Fitting a nanobody to the IalB protein

How does a binder grip a surface that mixes oily side chains with charges and exposed backbone? Hydrophobic groups gain from being covered, while polar groups need new partners to replace the water they lose. This site on invasion associated locus B (IalB), a protein from Alphaproteobacteria, presents both kinds across its strands and neighbouring loops. All the structures and binding outcomes here are computed, not measured.

The target sequence: MKNYLTFFIFILILTFATSSYANVEMGKWNFIKEVDYCFIGSAPVETDLPESKQRGITYILVYRINKSKDAIVQIAAGYPYKKDQNVDVTIGNVQFDFYSDDDTAWSNDDNKVIFAMKKGIKLTVKGESSRGTKTTDIYTLKGFTAAYNQLFNDC

The starting nanobody: QVQLQESGGGLVQAGGSLRLSCAASGSTGSTFSMGWYRQAPGKQRELVAAIYFGTHIQYANSVKGRFTISRDNAANTVYLQMNSLKPEDTAVYYCNVAIFTGIGETEDYWGQGTQVTVSS

In silico complex, binder last:
Amino acid sequence: MKNYLTFFIFILILTFATSSYANVEMGKWNFIKEVDYCFIGSAPVETDLPESKQRGITYILVYRINKSKDAIVQIAAGYPYKKDQNVDVTIGNVQFDFYSDDDTAWSNDDNKVIFAMKKGIKLTVKGESSRGTKTTDIYTLKGFTAAYNQLFNDC
Amino acid sequence: QVQLQESGGGLVQAGGSLRLSCAASGSTGSTFSMGWYRQAPGKQRELVAAIYFGTHIQYANSVKGRFTISRDNAANTVYLQMNSLKPEDTAVYYCNVAIFTGIGETEDYWGQGTQVTVSS
């Protein structure tokens, strides 16, 4: 008589190994059209926020106002940032200092940041809350250029 | 002005389920986010779940896999399905709607809150 238990165990192991990778890279860049402006936005695909800590809505946003030639980058970590400290934004080997305003972070040169985002694979945000909690959030840049083109083509 | 009407709270035994509803009136086309926050006695208000950028969803770590947020765009209503409730989920739950007001800015609107009590 065949040993169906041994055969079944081998099949189960192979099946589980091949099916475990669903949706790991779901960093979707959504396009939203409003009356006076349009934006694209995404959420982190990875974060190191301690399990015991809470945070508000965490995102990166790129928006365009009144068909402007230029777009603006905004980042939020879901907490008020520590005062007098820059928010570190890294794309590939290029680092940008964002300045904070309460719970949001902004660039002094959005065009340079966006140029790097079009060429990069991921964007890393290192921030510190007003309470001293440090976070590292990783955004995928897969799909960013296509979404960015919608700000201009569909707005 | 946005007005929020919450419903669905109450007393439930541990392991039970509740469904919260929040109907928003006044504005439908400028919504940044809709979601639920909670505040337990002696604790700060914390995010539970939110829908933003149209389809992105964020959950607090403590509720992932147990709570599901959803939205009915036609009714301008957000729901929170709370399953496998624990005593630690006992709190006042607040509906929140954030509306775009201009250049990268939002304005928050809050419900009055609804009590959820989970008995052991």

Residues are numbered sequentially along each chain, not by an antibody scheme. Every mutation is in the binder, and each variant is built on and compared with the current lead, initially the starting nanobody.

We begin with Gly54→Lys in CDR2, the second binding loop, where glycine only grazes target Ile32. Taken alone, this mutation is predicted to bind far less tightly than the current lead. No reliable binding arrangement emerges, perhaps because the loop needs glycine's flexibility or small size.

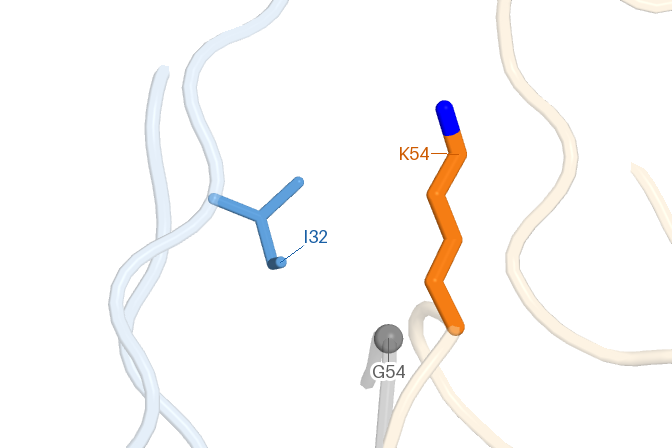
Gly54→Lys overlaid on the earlier pose near target Ile32, with the old residue gray, the new one orange and the target blue. Throughout, dashed lines are the polar contacts of just the one model drawn; the discussion ignores those that don't recur across predictions.

Phe32→Ile replaces a CDR1 ring that rests against target Tyr59. Once it is in the sequence, computed affinity is much lower. The complex cannot be placed with confidence, and a likely reason is that a short, branched side chain cannot reproduce the aromatic contact.

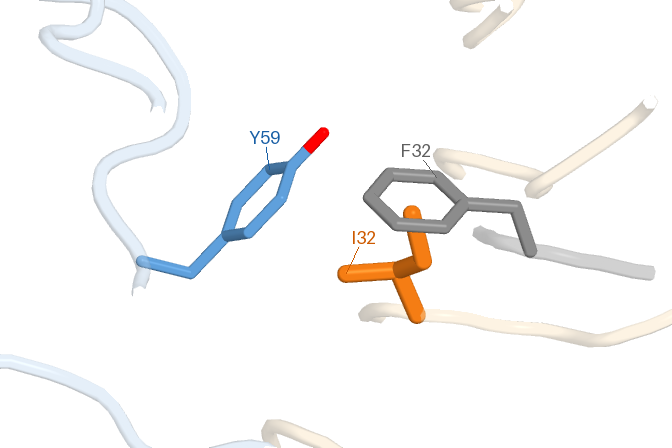
Phe32→Ile beside target Tyr59.

Phe100→Pro removes a CDR3 ring lying against target Tyr37 and Phe39. Against the current lead, the prediction is far better, and this variant takes over. Proline contacts target Glu34, while binder Phe32 gains target Leu61 and binder Tyr52 gains target Ala43. Hydrogen bonds from binder Gln44 to target Arg131 and binder His56 to target Asn30 are lost. Proline may stiffen the loop and let the other loops settle closer.

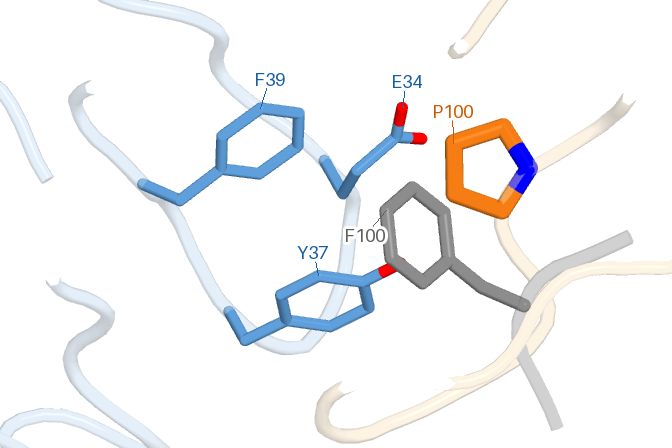
Phe100→Pro with target Glu34, Tyr37 and Phe39.

Tyr52→Lys + Phe53→Tyr alters adjacent CDR2 residues. Tyr52 touches target Ala43 and Ile57 and hydrogen-bonds to the Thr58 backbone. Phe53 sits among target Phe39, Gly41, Ser42, Tyr59 and Leu61, its backbone bonded to Asn30. The double mutant is expected to bind far less avidly than the current lead. It finds no dependable pose. Burying a charge or a hydroxyl could be costly, but their effects cannot be separated.

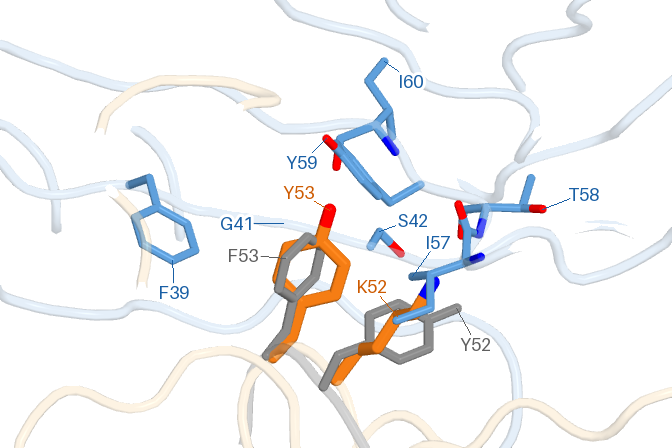
Tyr52→Lys + Phe53→Tyr overlaid on the earlier pose, with target residues including Phe39, Ile57 and Tyr59.

Phe53→Leu changes just the ring that spans target Phe39, Tyr59 and Leu61. Adding it is predicted to make binding much weaker. The nanobody docks differently, with leucine against target Tyr63, Ile72 and Trp106. In this particular sequence, leucine apparently covers too little of the original patch.

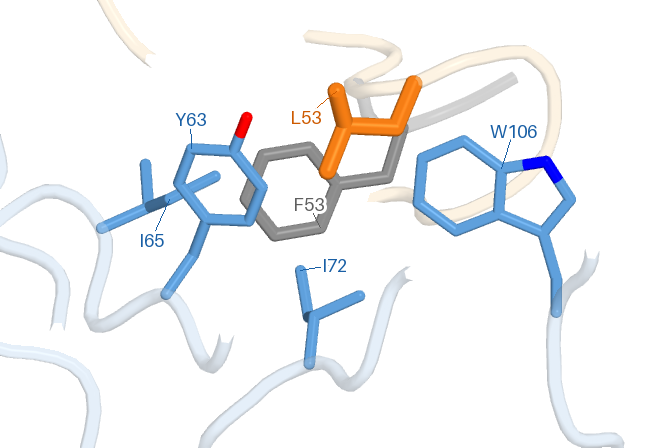
Phe53→Leu near target Tyr63, Ile72 and Trp106, with the old binder overlaid on the new pose.

Ser30→Arg lengthens a CDR1 residue that brushes target Ile32, Lys33 and Glu34. On its own, it is modelled to bind less tightly than the current lead. The pose shifts, and arginine only skims target Glu34, so the opposite charges seem to bring no useful pairing.

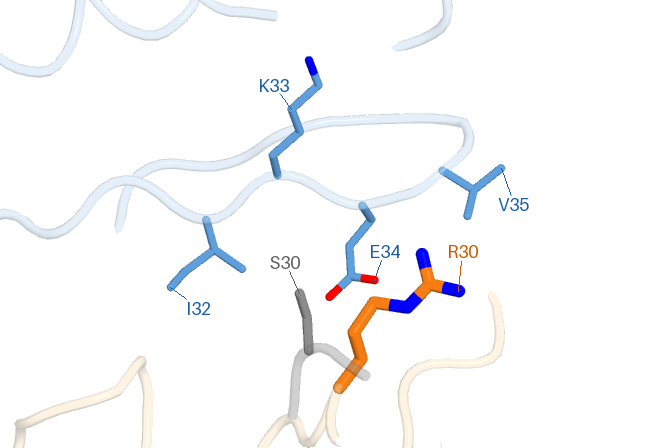
Ser30→Arg alongside target Ile32, Lys33, Glu34 and Val35.

Thr28→Ile changes a CDR1 position with no lasting target contact. With it in place, predicted affinity is about unchanged, and the lead stays. Isoleucine makes no steady contact either, which probably explains the tolerance, although binder Asn61 loses touch with target Glu51.

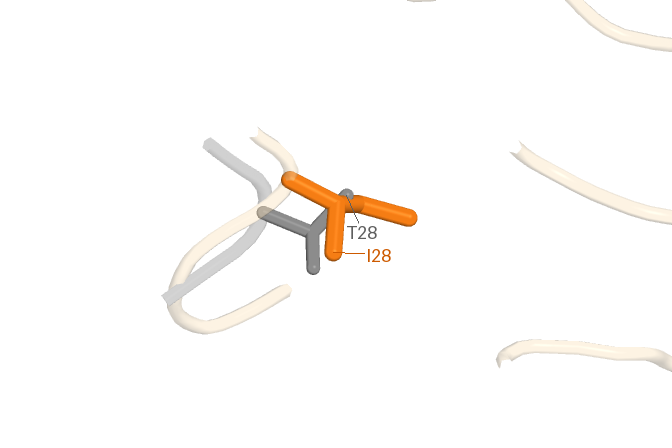
Thr28→Ile, with no target residue close enough to draw.

Ser33→Val alters a CDR1 residue in faint contact with target Ile57. Compared with the current lead, the computed result is far worse. Yet valine meets that isoleucine, binder Phe32 gains target Phe39, and binder His56 regains its bond to target Asn30. These contacts do not explain the loss.

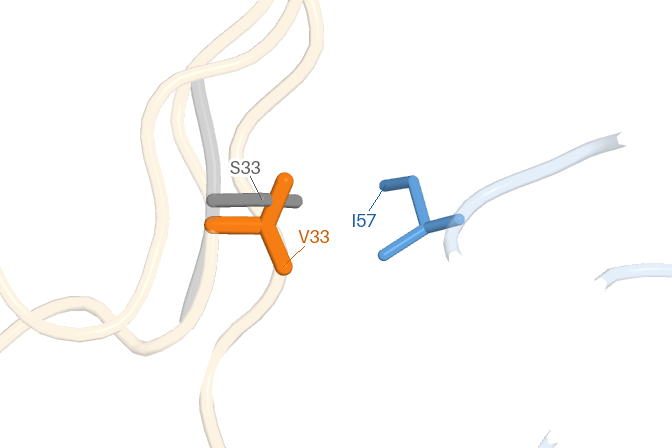
Ser33→Val beside target Ile57.

His56→Tyr replaces a CDR2 ring that touches target Lys28 and Ala43 and bonds to the Lys28 backbone. The mutant is expected to bind much as the current lead does, and is not kept. Tyrosine preserves those contacts and adds packing and a hydrogen bond with target Ser42, while binder Gln44 recovers target Arg131. The new bonds may merely repay the cost of displacing water.

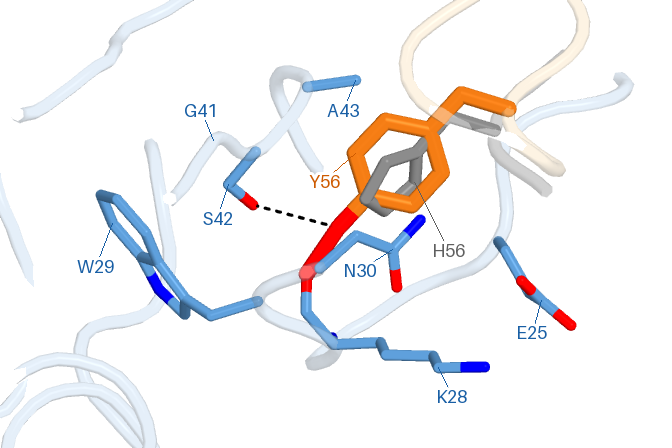
His56→Tyr with target residues including Lys28, Ser42 and Ala43.

Ala50→Tyr enlarges a CDR2 residue that sits against target Ile57. Adding it should, by prediction, weaken binding greatly. No convincing complex forms, which suggests that a space suited to a methyl group cannot hold a ring.

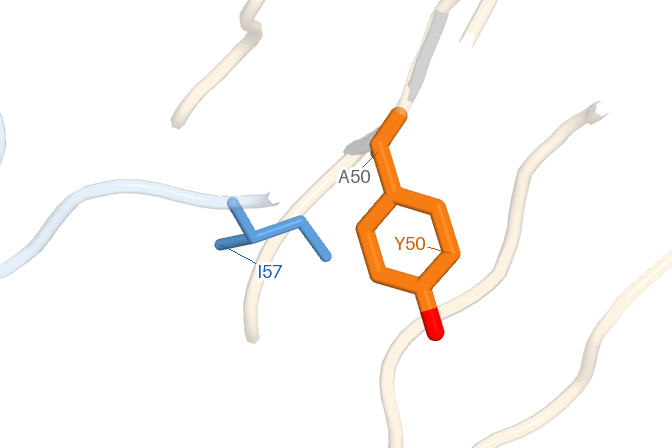
Ala50→Tyr overlaid on the earlier pose beside target Ile57.

Gln58→Thr shortens a CDR2 residue that lies along target Ile57 and hydrogen-bonds to the backbone of Gly56 and Thr58 on either side. By itself, the change gives far looser modelled binding. The nanobody adopts another pose, with threonine only glancing off target Ile65 and Asn66. It probably lacks the reach for glutamine's bonds.

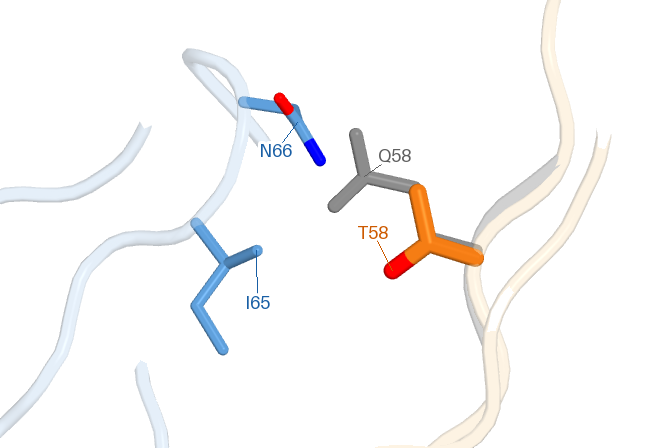
Gln58→Thr near target Ile65 and Asn66, with the old binder overlaid on the new pose.

Phe53→Val + His56→Thr replaces the ring beside target Tyr59 and the ring beside target Lys28. Once both mutations are in, predicted affinity is much lower. The binder relocates, putting valine on target Trp106 and threonine on target Ile72. Smaller side chains may leave CDR2 poorly anchored, though neither can be blamed individually.

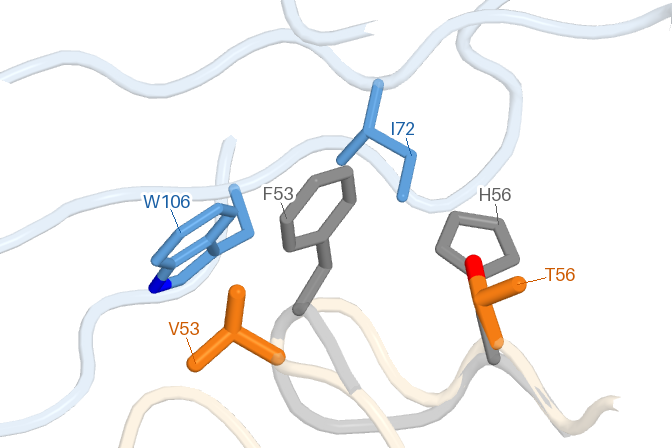
Phe53→Val + His56→Thr near target Ile72 and Trp106, with the old binder overlaid on the new pose.

Tyr52→Arg exchanges the ring contacting target Ala43, Ile57 and Thr58 for a charged chain. Set against the current lead, its prediction is far worse. In a different pose, arginine forms a salt bridge with target Asp36 and touches Tyr37 and Ile65. The original nonpolar setting probably suits a charge poorly, consistent with the earlier variant containing Lys52.

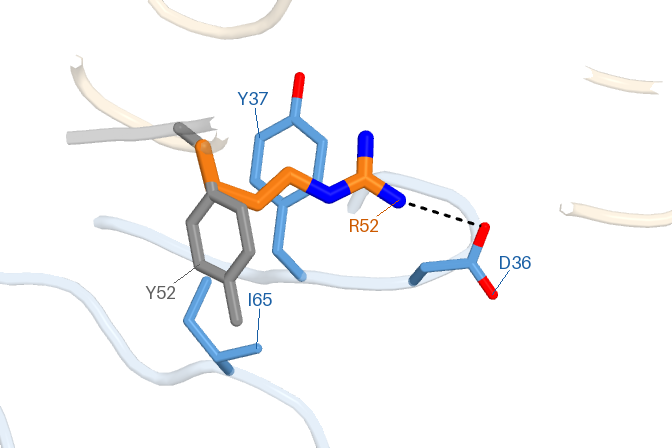
Tyr52→Arg near target Asp36, Tyr37 and Ile65, with the old binder overlaid on the new pose.

Ser30→Phe + Tyr52→Phe changes the serine at the edge of target Ile32 and the tyrosine bonded to target Thr58. This mutant is expected to bind more avidly than the current lead, and replaces it. Binder Phe30 covers target Ile32, Glu34 and Phe39. Binder Phe52 loses the hydrogen bond but keeps target Ala43 and Ile57, and binder His56 picks up target Ser42. Either added packing or the removal of a poorly placed hydroxyl could be responsible.

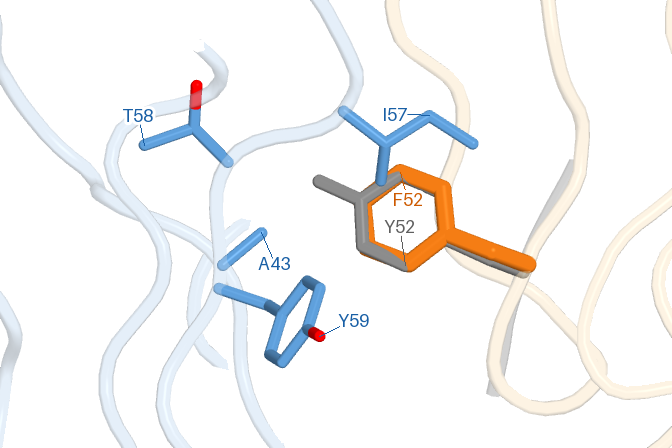
Tyr52→Phe with target Ala43, Ile57, Thr58 and Tyr59.

Ser33→Thr returns to the serine that just reaches target Ile57. Adding it is predicted to make binding weaker. Threonine, like valine, makes fuller contact with that isoleucine, so contacts again offer no explanation. Both branch close to the backbone, which may be awkward here.

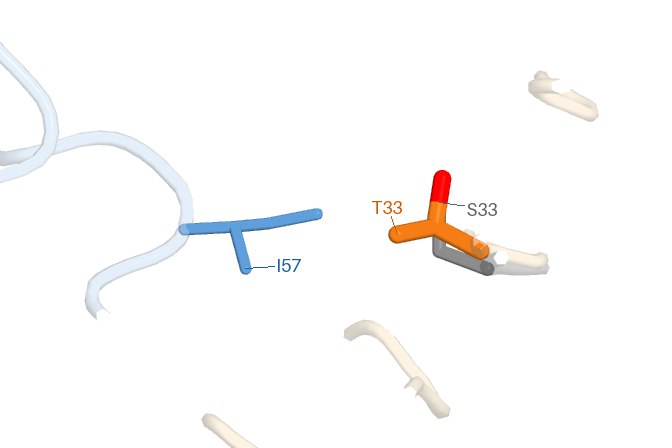
Ser33→Thr beside target Ile57.

Phe30→Ser takes away the ring over target Ile32, Glu34 and Phe39. Taken alone, the reversal is modelled to bind about as tightly as the current lead, which keeps Phe30. Serine hydrogen-bonds to target Glu34, possibly offsetting the lost packing. Because this variant retains Phe52, it suggests that Tyr52→Phe supplied much of the pair's gain.

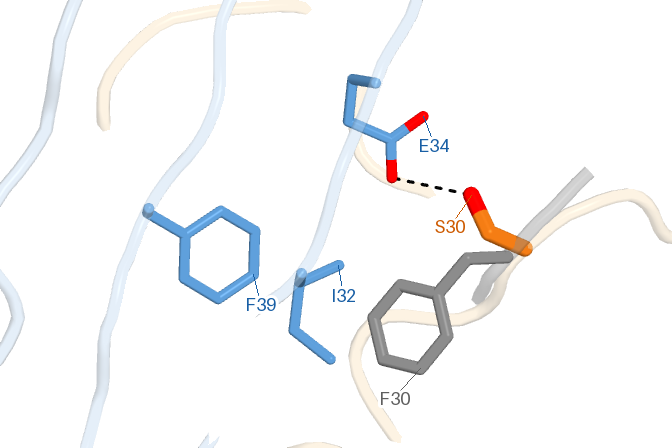
Phe30→Ser with target Ile32, Glu34 and Phe39.

Phe53→Leu again replaces the ring among target Phe39, Tyr59 and Leu61, now in a binder carrying Phe30 and Phe52. Once it is in the sequence, computed affinity is higher, and this becomes the current lead. Leucine gives up target Phe39 but keeps Gly41, Ser42, Tyr59, Leu61 and the backbone bond to Asn30. The same mutation fared far worse earlier, so its neighbours matter. Perhaps binder Phe30 now covers target Phe39 and frees position 53 to be smaller, though binder Phe52 could also contribute.

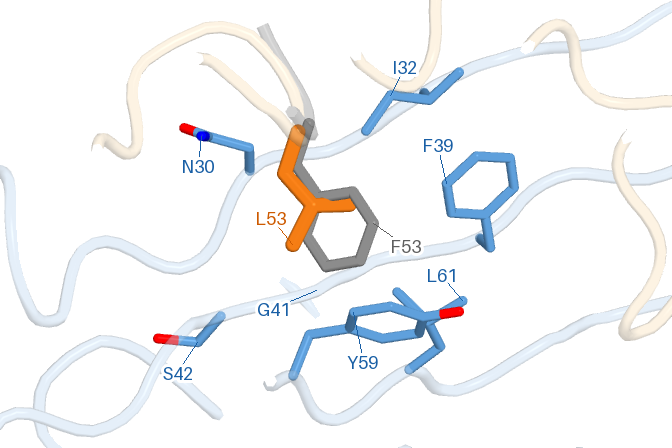
Phe53→Leu with target residues including Asn30, Phe39, Tyr59 and Leu61.

His56→Phe replaces a histidine that now touches target Gly27, Lys28 and Ala43 and bonds to the backbone of Met26 and Lys28. Against the current lead, the prediction is roughly equivalent, and histidine stays. Phenylalanine loses the hydrogen bonds but extends the packing to target Asn30 and Ser42, plausibly an even trade.

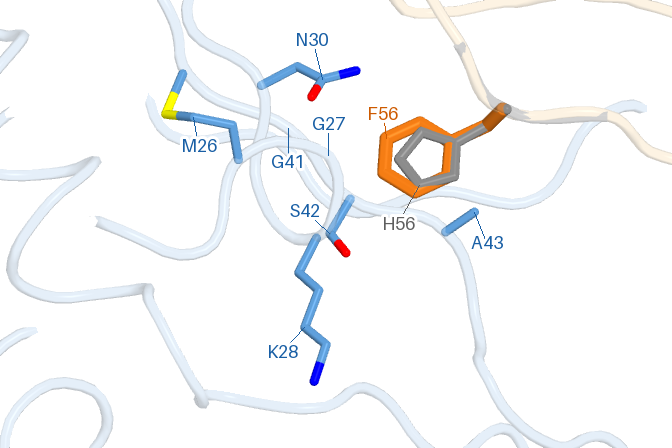
His56→Phe with target residues including Gly27, Lys28, Asn30, Ser42 and Ala43.

The best design overall carries Ser30→Phe + Tyr52→Phe + Phe53→Leu + Phe100→Pro. It is predicted to bind far better than the starting nanobody, with a confidently modelled interface.

Its sequence: QVQLQESGGGLVQAGGSLRLSCAASGSTGFTFSMGWYRQAPGKQRELVAAIFLGTHIQYANSVKGRFTISRDNAANTVYLQMNSLKPEDTAVYYCNVAIPTGIGETEDYWGQGTQVTVSS

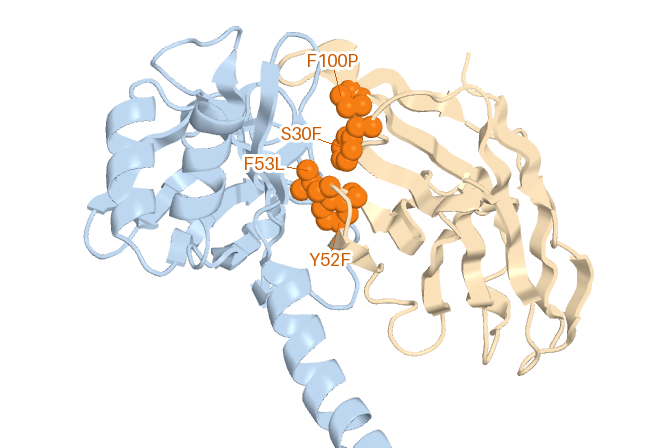
The final complex, with the target pale blue, the binder pale orange and the side chains that differ from the start as orange spheres.

For this target, the predictions favor a hydrophobic centre bordered by hydrogen bonds to the target's backbone. Binder Phe32 and Leu53 share target Tyr59 and Leu61, while a small Ala50 and an uncharged ring at binder position 52 fit against target Ile57. Leucine at 53 is favored only in the background with Phe30 and Phe52; without them, phenylalanine does far better. At the border, binder Gln58 supplies a long polar side chain that reaches the target backbone. In CDR3, proline is favored at 100, with binder Ile103 lying against target Tyr37, Tyr63 and Ile65, although position 103 was never varied.

Other binder positions allow some choice: histidine, tyrosine or phenylalanine at 56, threonine or isoleucine at 28, and serine or phenylalanine at 30, at least while Phe53 is present. The predictions argue against positive charges at 30, 52 and 54, a bulky ring at 50, branching at 33, and shorter side chains at 32 and 58. They also favor revisiting a rejected mutation once its neighbours have changed.